The target is protein-L-isoaspartate O-methyltransferase from Actinomycetota.

Target sequence: MSRIDDAFAAAPRADFLPPDQRHLAGEDRPLPIGYGVTNSQPWTVDYMLTHLDVQPGDRVLDVGSGSGWTTALLAELTGPDGTVTGVEIVPQLVTFGSGNLGDRYPNARIVDAIPGVMGLPEAGPFDRILVSADAGSIPEELEDQLARGGRMVLPAAGEMTIVERSATGEISRRQTGTRFSFVPLH

Starting nanobody binder, numbered sequentially along its chain: EVQLVESGGGLVEAGGSLRLSCVASGLTDDIRALAWFRQVPGQEREFVSHIFFVLSTTYYADSVKGRFTISRDNAKNAMYLQMNELKPDDTAVYYCAALRFFGPEGTPDDAEAFWGQGTQVTVSS

In silico complex, binder last:
Amino acid sequence: MSRIDDAFAAAPRADFLPPDQRHLAGEDRPLPIGYGVTNSQPWTVDYMLTHLDVQPGDRVLDVGSGSGWTTALLAELTGPDGTVTGVEIVPQLVTFGSGNLGDRYPNARIVDAIPGVMGLPEAGPFDRILVSADAGSIPEELEDQLARGGRMVLPAAGEMTIVERSATGEISRRQTGTRFSFVPLH
Amino acid sequence: EVQLVESGGGLVEAGGSLRLSCVASGLTDDIRALAWFRQVPGQEREFVSHIFFVLSTTYYADSVKGRFTISRDNAKNAMYLQMNELKPDDTAVYYCAALRFFGPEGTPDDAEAFWGQGTQVTVSS
């Protein structure tokens, strides 16, 4: 089994759903969690994590952490020597996601997004950035938060996009060729 | 190295059943689904079924839905295709495939794939 399979087993989807949605955890589709936001389709999450390629010890940013499920999965992948910080613009989801994480991941946290600020520059740079909302265009502010050798995975105008910063600091951008429907990044 | 070894093909009368097996080895972390395709000589490969590793979600071509069942045994690193109510039109070489970089709005035909050698299924009338 892959490390991604192990992460999904360790952070079951049901633990990151409202009680009235938990019976649907096995369905491969987005599930509403309020505030116009979903707990993403497991296939989509798997696809993004596969491309993100989190390594043990990575410093990870989870933009649009929502229910906290991706934050937990990232914490499983980076392990206890890494860190995961989720940012969420909806304060009620910060509370919900943080509650779902509980105390299981001492190296993971979900914080309120700072109005007008993309990501969390003060905690950067990050080895890995996951963006679980459609950015439209690729935000330079998030690219600036990538460490050397870092990778970001995001939907941009419906196209799944990989951004990498080289060892010498150059940014490269490529599309995976697969389209996804996400709520807009705000 | 990714390797896929199919078995279980053969000759069966219409209405009969067969079970195909695929033993996979060397799967990389970016391989997230296993699939069955089939091909009749002179035609393009046709998607039959796949199983996606997260949640073990299964998908079927319309032509086989309700008759074929895909399953996976993680302990044996094996995938199976139970084929019931076989028809002469099911006659083909069946290929196991391992799929990479496969989005939910894409199709298995669009995925990068590693292929087995195939196993012949022949359904007589």

Structures and outcomes here are computed, not measured: each mutation's effect is inferred from how a structure predictor scores the interface.

Q: What do Phe101Trp, Gly103Val and Pro104Val do together in the binder's CDR3 loop?

A: They are disfavored by the calculation, so the starting design remains the running best. There, Phe101 rests on target His51, Pro104 lies against target Trp43 and Phe180, and Gly103 just grazes the surface. The mutant cannot be placed reliably. Replacing glycine and proline may reshape the loop, but no single mutation can be blamed.

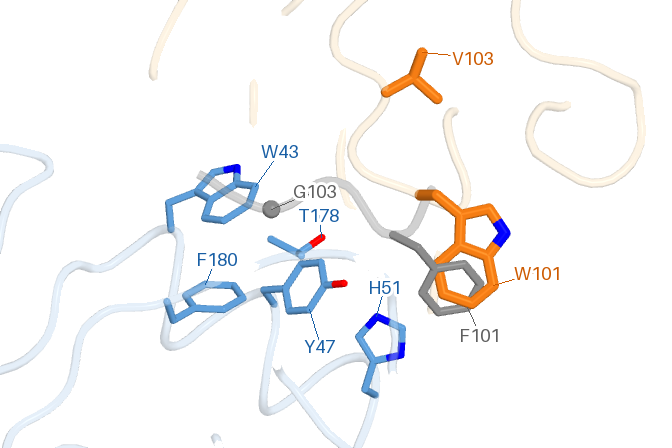
Phe101Trp and Gly103Val near target Trp43, Tyr47 and His51, with old side chains gray, new ones orange and target residues blue. Here and below, any dashes link polar atoms that lie close in one sampled model; the discussion ignores those that don't recur across predictions.

Q: How does Arg32Tyr in CDR1 fare?

A: It underperforms badly in silico. Arg32 forms salt bridges with target Asp5 and Asp46, hydrogen-bonds to target Ser2 and touches target Ile4 and Thr50. With tyrosine, no dependable pose emerges, probably because a neutral ring cannot balance those acidic helix residues.

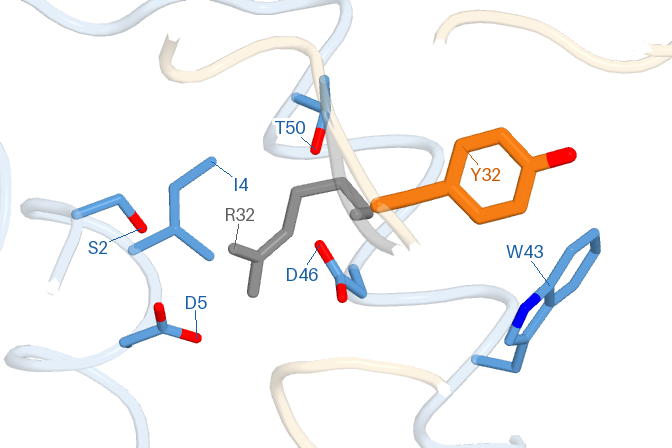
Arg32Tyr laid onto the earlier pose, with target Ser2, Asp5 and Asp46.

Q: What about Phe101Leu in CDR3?

A: It is predicted to be beneficial and becomes the running best. Where phenylalanine meets target His51, leucine contacts target Tyr47, Thr50 and His51, suggesting that the branched side chain fits this helix better in this setting. The binder's Tyr59 also reaches target Trp43, its Asn74 meets target Met1, and its Phe102 backbone gains a hydrogen bond to target Trp43.

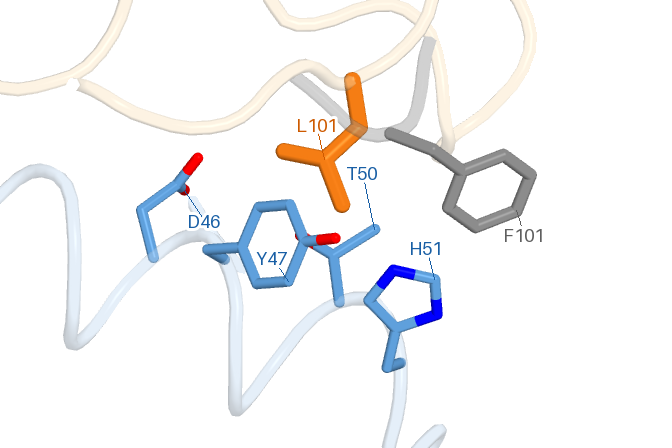
Phe101Leu beside target Asp46, Tyr47, Thr50 and His51.

Q: What follows from Ala33Val, Phe52Leu and Phe102His, one in each CDR?

A: The mutant is superior by the score, and all three mutations are carried forward. Val33 reaches target Trp43, whereas alanine has no steady partner. Leu52 keeps target Trp43 and trades target Asp46 for Asp28 and Pro42. His102 retains the packing and backbone hydrogen bond to target Trp43.

As the pose shifts, the binder's His50 gains a hydrogen bond to target Asp28 and contact with Trp43, although some packing elsewhere is lost. A closer fit around that tryptophan may explain the shared gain.

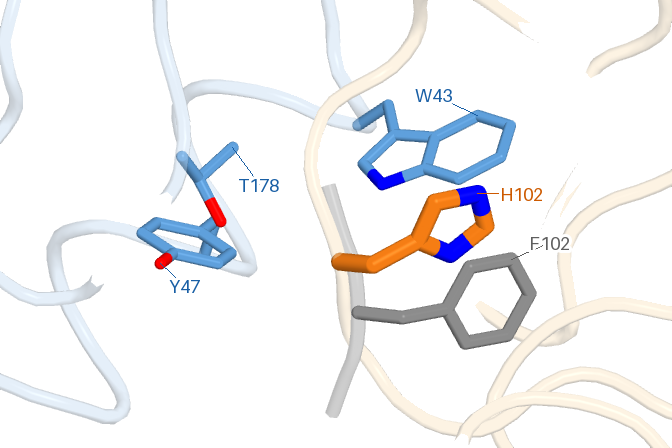
Phe102His with target Trp43, Tyr47 and Thr178.

Q: How does the binder respond to Arg32Tyr combined with His102Gln and Gly103Ala in CDR3?

A: The calculation strongly disfavors this set. The running best has the Arg32 salt bridges and the His102 contacts with target Trp43, while the mutant has no trustworthy placement. Arg32Tyr is already damaging alone, so little can be learned about its companions.

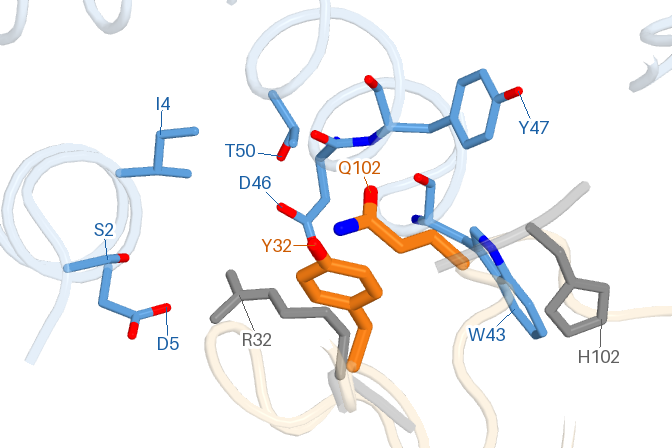
His102Gln and Arg32Tyr laid onto the earlier pose, with target Asp5, Trp43 and Asp46.

Q: What is the effect of Thr57Lys and Thr58Asn in CDR2, plus Leu101Trp?

A: They are predicted to be highly deleterious. Beforehand, Thr57 sits against target Gly26, Asp28 and Pro42, Thr58 hydrogen-bonds backbone to backbone with target Gly26 and Asp28, and Leu101 lies on target Asp46, Tyr47 and Thr50. Afterwards, the pose is uncertain. Every replacement is larger, so crowding is plausible, though its source is unresolved.

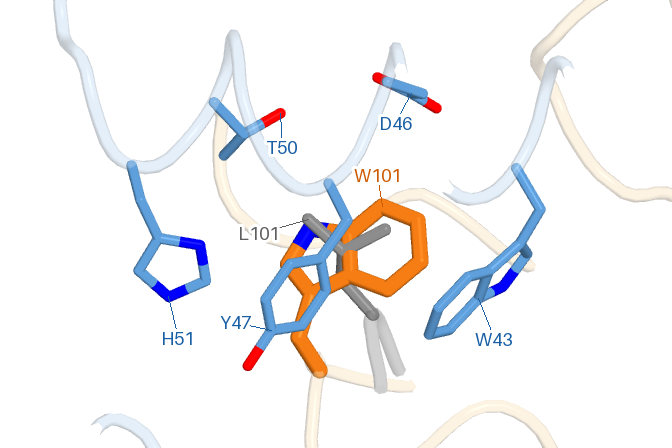
Leu101Trp near target Asp46, Tyr47 and Thr50.

Q: What does Val54Ile do in CDR2?

A: It is predicted to be neutral, and the running best keeps valine. Both side chains touch target Phe8 and Asp46. Isoleucine adds target Pro42, and the binder's Thr57 picks up target Glu27. There seems to be room for an extra carbon, but added contact need not improve a design.

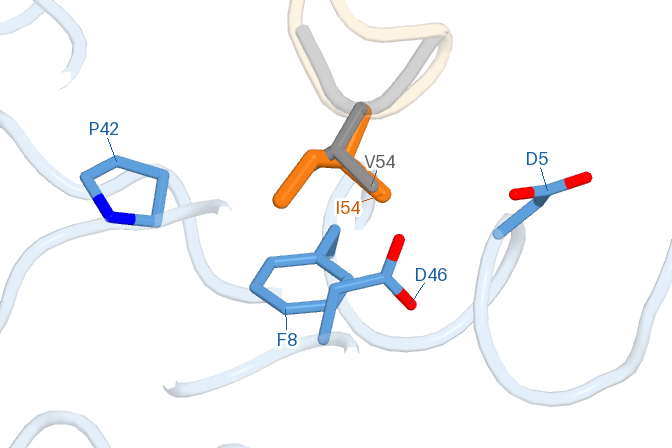
Val54Ile among target Phe8, Pro42 and Asp46.

Q: And His50Phe, also in CDR2?

A: This mutant is far inferior by the score. His50 hydrogen-bonds to target Asp28 and leans on target Trp43, whereas phenylalanine makes no lasting contact. The binder shifts, gaining some packing elsewhere but pulling its Val33 off target Trp43 and its Leu52 off target Asp28 and Pro42. Histidine's ring nitrogens probably provide a polar anchor that a hydrocarbon ring cannot.

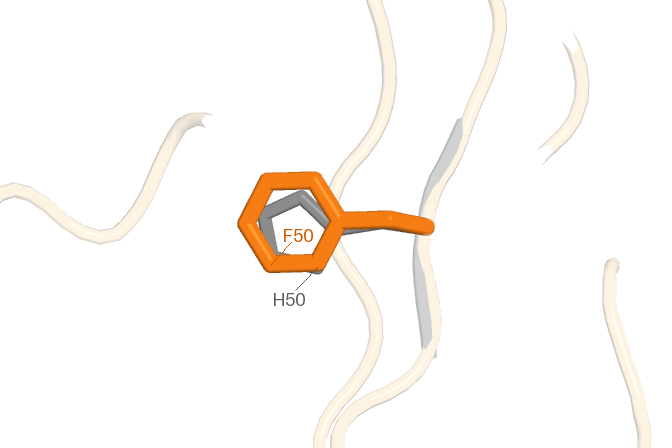
His50Phe with the old binder laid onto the new pose and no target residue close enough to draw.

Q: What happens with Tyr59Glu in CDR2 and Leu99Gly and Leu101Met in CDR3?

A: The combination underperforms in silico and is dropped. Binder position 59 loses target Asp28, position 99 loses its faint touch on target Trp43, and Met101 trades target Thr50 for Trp43. The pose moves, breaking the hydrogen bond from His50 to target Asp28. Repulsion between the new glutamate and that aspartate could contribute.

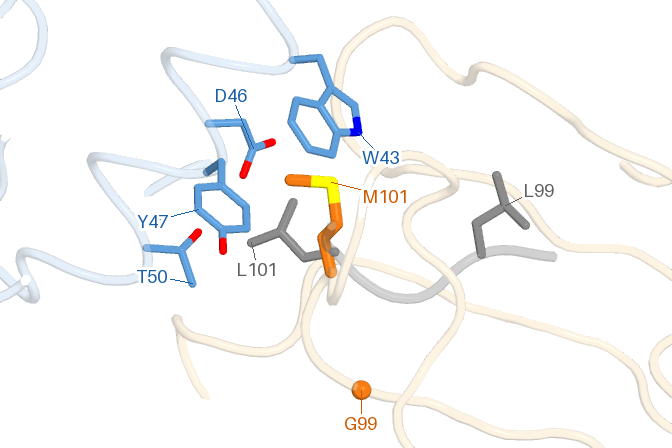
Leu101Met and Leu99Gly with target Trp43, Asp46, Tyr47 and Thr50.

Q: How does Arg32Trp compare with the running best?

A: It is heavily disfavored by the calculation. Tryptophan is large and can donate a hydrogen bond, but it cannot reproduce arginine's salt bridges to target Asp5 and Asp46, and no convincing complex appears. As with tyrosine, bulk seems no substitute for charge.

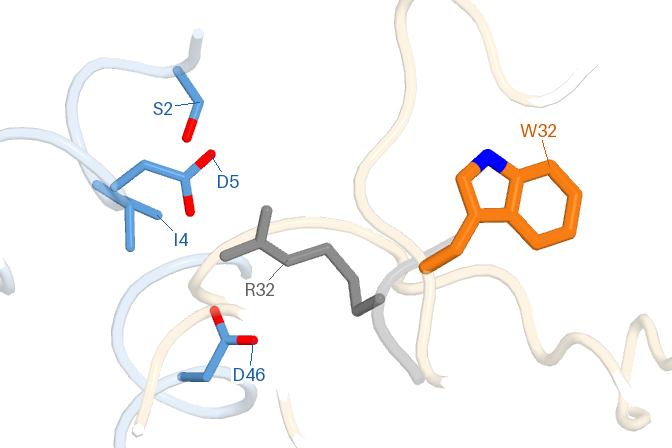
Arg32Trp laid onto the earlier pose, with target Ser2, Ile4, Asp5 and Asp46.

Q: What comes of Arg32Lys, Leu99Tyr and Leu101Met together?

A: They are predicted to be severely deleterious. The mutations alter the salt-bridging residue, a light contact with target Trp43 and the packing around target Tyr47, leaving the binder without a reliable pose. Lysine keeps the positive charge, so arginine's broad, forked tip may matter too, but the accompanying mutations leave that unproven.

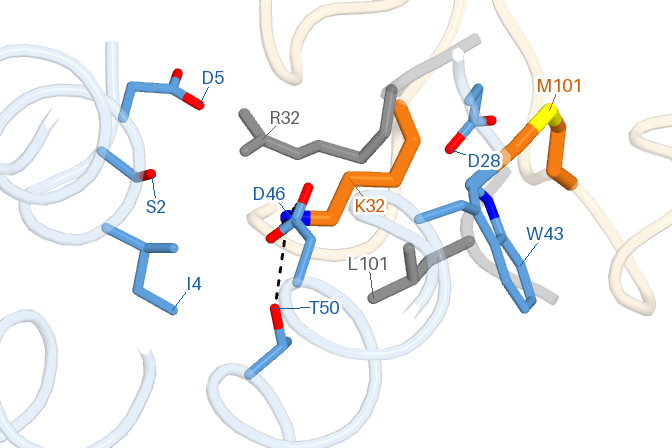
Arg32Lys and Leu101Met near target Asp5, Trp43, Asp46 and Thr50.

Q: What if His102Phe restores the starting residue at that CDR3 position?

A: The result is inferior by the score, so histidine stays. Its packing and backbone hydrogen bond to target Trp43 disappear, the pose shifts, and the binder's Leu52 leaves target Asp28. Phenylalanine makes those same Trp43 contacts in an earlier design, so the preference for histidine appears to depend on the surrounding residues.

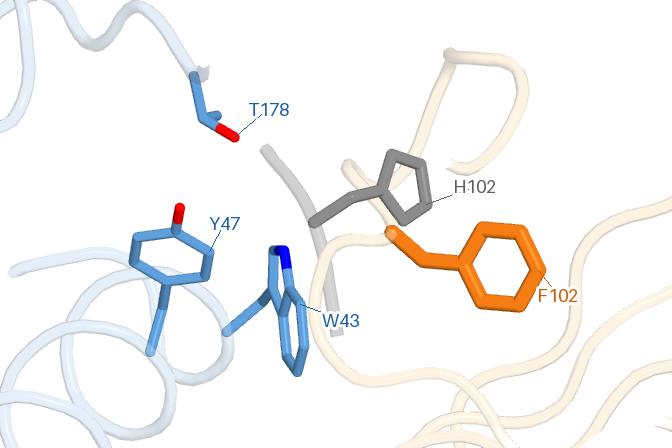
His102Phe beside target Trp43, Tyr47 and Thr178.

Q: How do Leu34Met in CDR1 and Leu55Gly in CDR2 fare?

A: The pair outperforms the running best in silico, and both are kept. Neither residue at binder position 34 steadily touches the target, and glycine only brushes target Phe8, against which Leu55 rests. The contacts do not explain the gain. Greater backbone freedom or altered packing within the nanobody might.

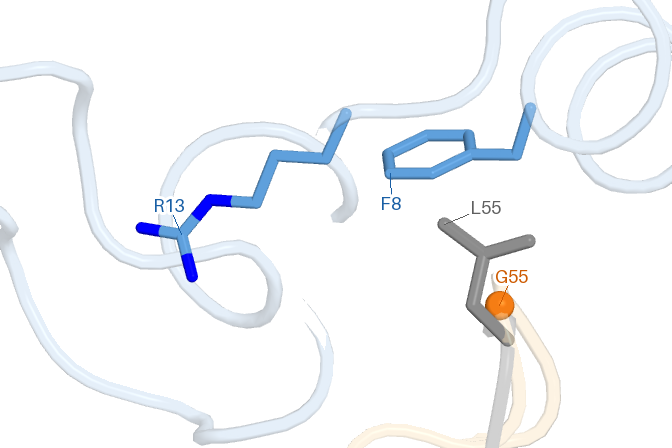
Leu55Gly with target Phe8 and Arg13.

Q: What results from Arg32Gln, His50Asn and Leu52Thr?

A: This mutant is disfavored by a wide margin. In the running best, Arg32 engages target Ser2, Asp5 and Asp46, His50 bonds to target Asp28, and Leu52 fits against target Asp28, Pro42 and Trp43. The smaller, neutral polar replacements yield no credible pose, perhaps because charge, reach and hydrophobic surface are reduced at once.

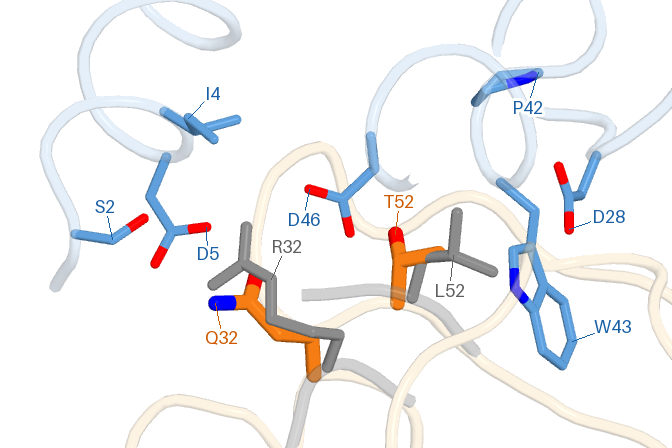
Arg32Gln and Leu52Thr laid onto the earlier pose, with target Asp5, Asp28, Trp43 and Asp46.

Q: What about Val54Arg in CDR2 with Gly103Asp in CDR3?

A: Together they underperform sharply in silico. Val54 nestles against target Phe8 and Asp46, and Gly103 skims target Trp43, Tyr47, Thr178 and Phe180. The mutant's position is unresolved. Either site may be ill suited to a larger, charged side chain beside aromatic rings.

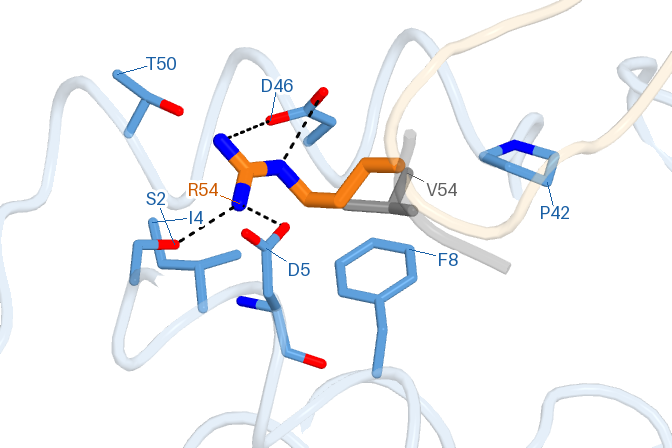
Val54Arg among target Asp5, Phe8, Pro42 and Asp46.

Q: What do Thr57Ser and Tyr59Arg in CDR2 do alongside Leu101Phe?

A: The calculation favors them, making this mutant the running best. Ser57 keeps target Asp28 and Pro42 but releases Gly26. Like the tyrosine it replaces, Arg59 only grazes target Asp28, and it also brushes target Gln41; its charge may suit the aspartate, though no salt bridge is seen. Phe101 covers target Trp43, Asp46 and Tyr47, where leucine meets Tyr47 and Thr50.

In the shifted pose, the binder's Asp29 reaches target Met1 and its Pro104 reaches target Asp53, while its His50 and His102 leave target Trp43. Phenylalanine thus has different partners than at the start, which may be why it is now accommodated, but the credit belongs to the set.

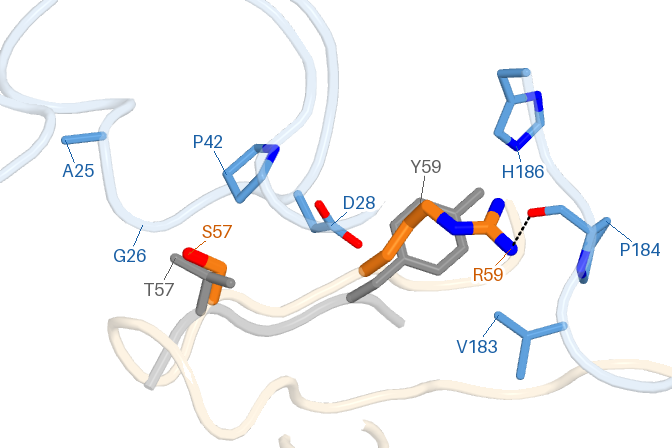
Thr57Ser and Tyr59Arg near target Gly26, Asp28 and Pro42.

Q: Which design is best overall?

A: This last mutant is far superior to the start by the score, and its interface is predicted with confidence. It carries Ala33Val, Leu34Met, Phe52Leu, Leu55Gly, Thr57Ser, Tyr59Arg and Phe102His, with position 101 back at phenylalanine.

Final sequence: EVQLVESGGGLVEAGGSLRLSCVASGLTDDIRVMAWFRQVPGQEREFVSHILFVGSSTRYADSVKGRFTISRDNAKNAMYLQMNELKPDDTAVYYCAALRFHGPEGTPDDAEAFWGQGTQVTVSS

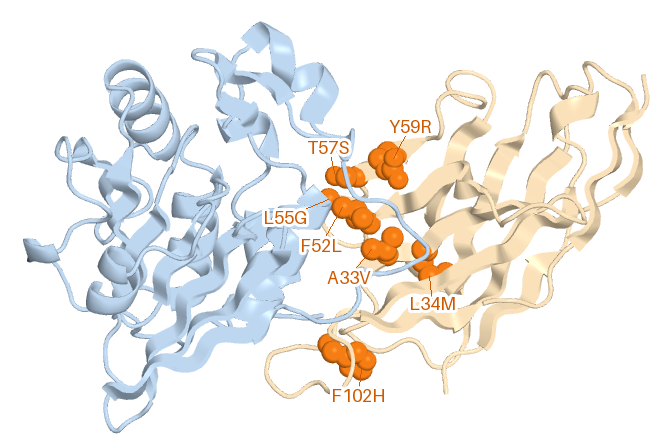
The final complex, with the target pale blue, the binder pale orange and side chains that differ from the start as orange spheres.

Q: What does this target want from a binder?

A: The predictions favor polar anchors for its aspartates: arginine at binder position 32 for target Asp5 and Asp46, and histidine at 50 for target Asp28. Around them, they favor hydrophobic packing, with leucine at 52 against target Pro42 and Trp43, valine or isoleucine at 54 against target Phe8, and leucine or phenylalanine at 101, depending on context, against target Tyr47. A small hydroxyl-bearing residue at 57 and the backbone of the binder's Thr58 meet the target loop around Asp28.

The clearest things to avoid, by these predictions, are aromatic replacements for the binder's Arg32 and phenylalanine in place of its His50. Tryptophan at 101, arginine at 54 and anything tried in place of Gly103 are also disfavored, but only in combinations, so those warnings are less certain.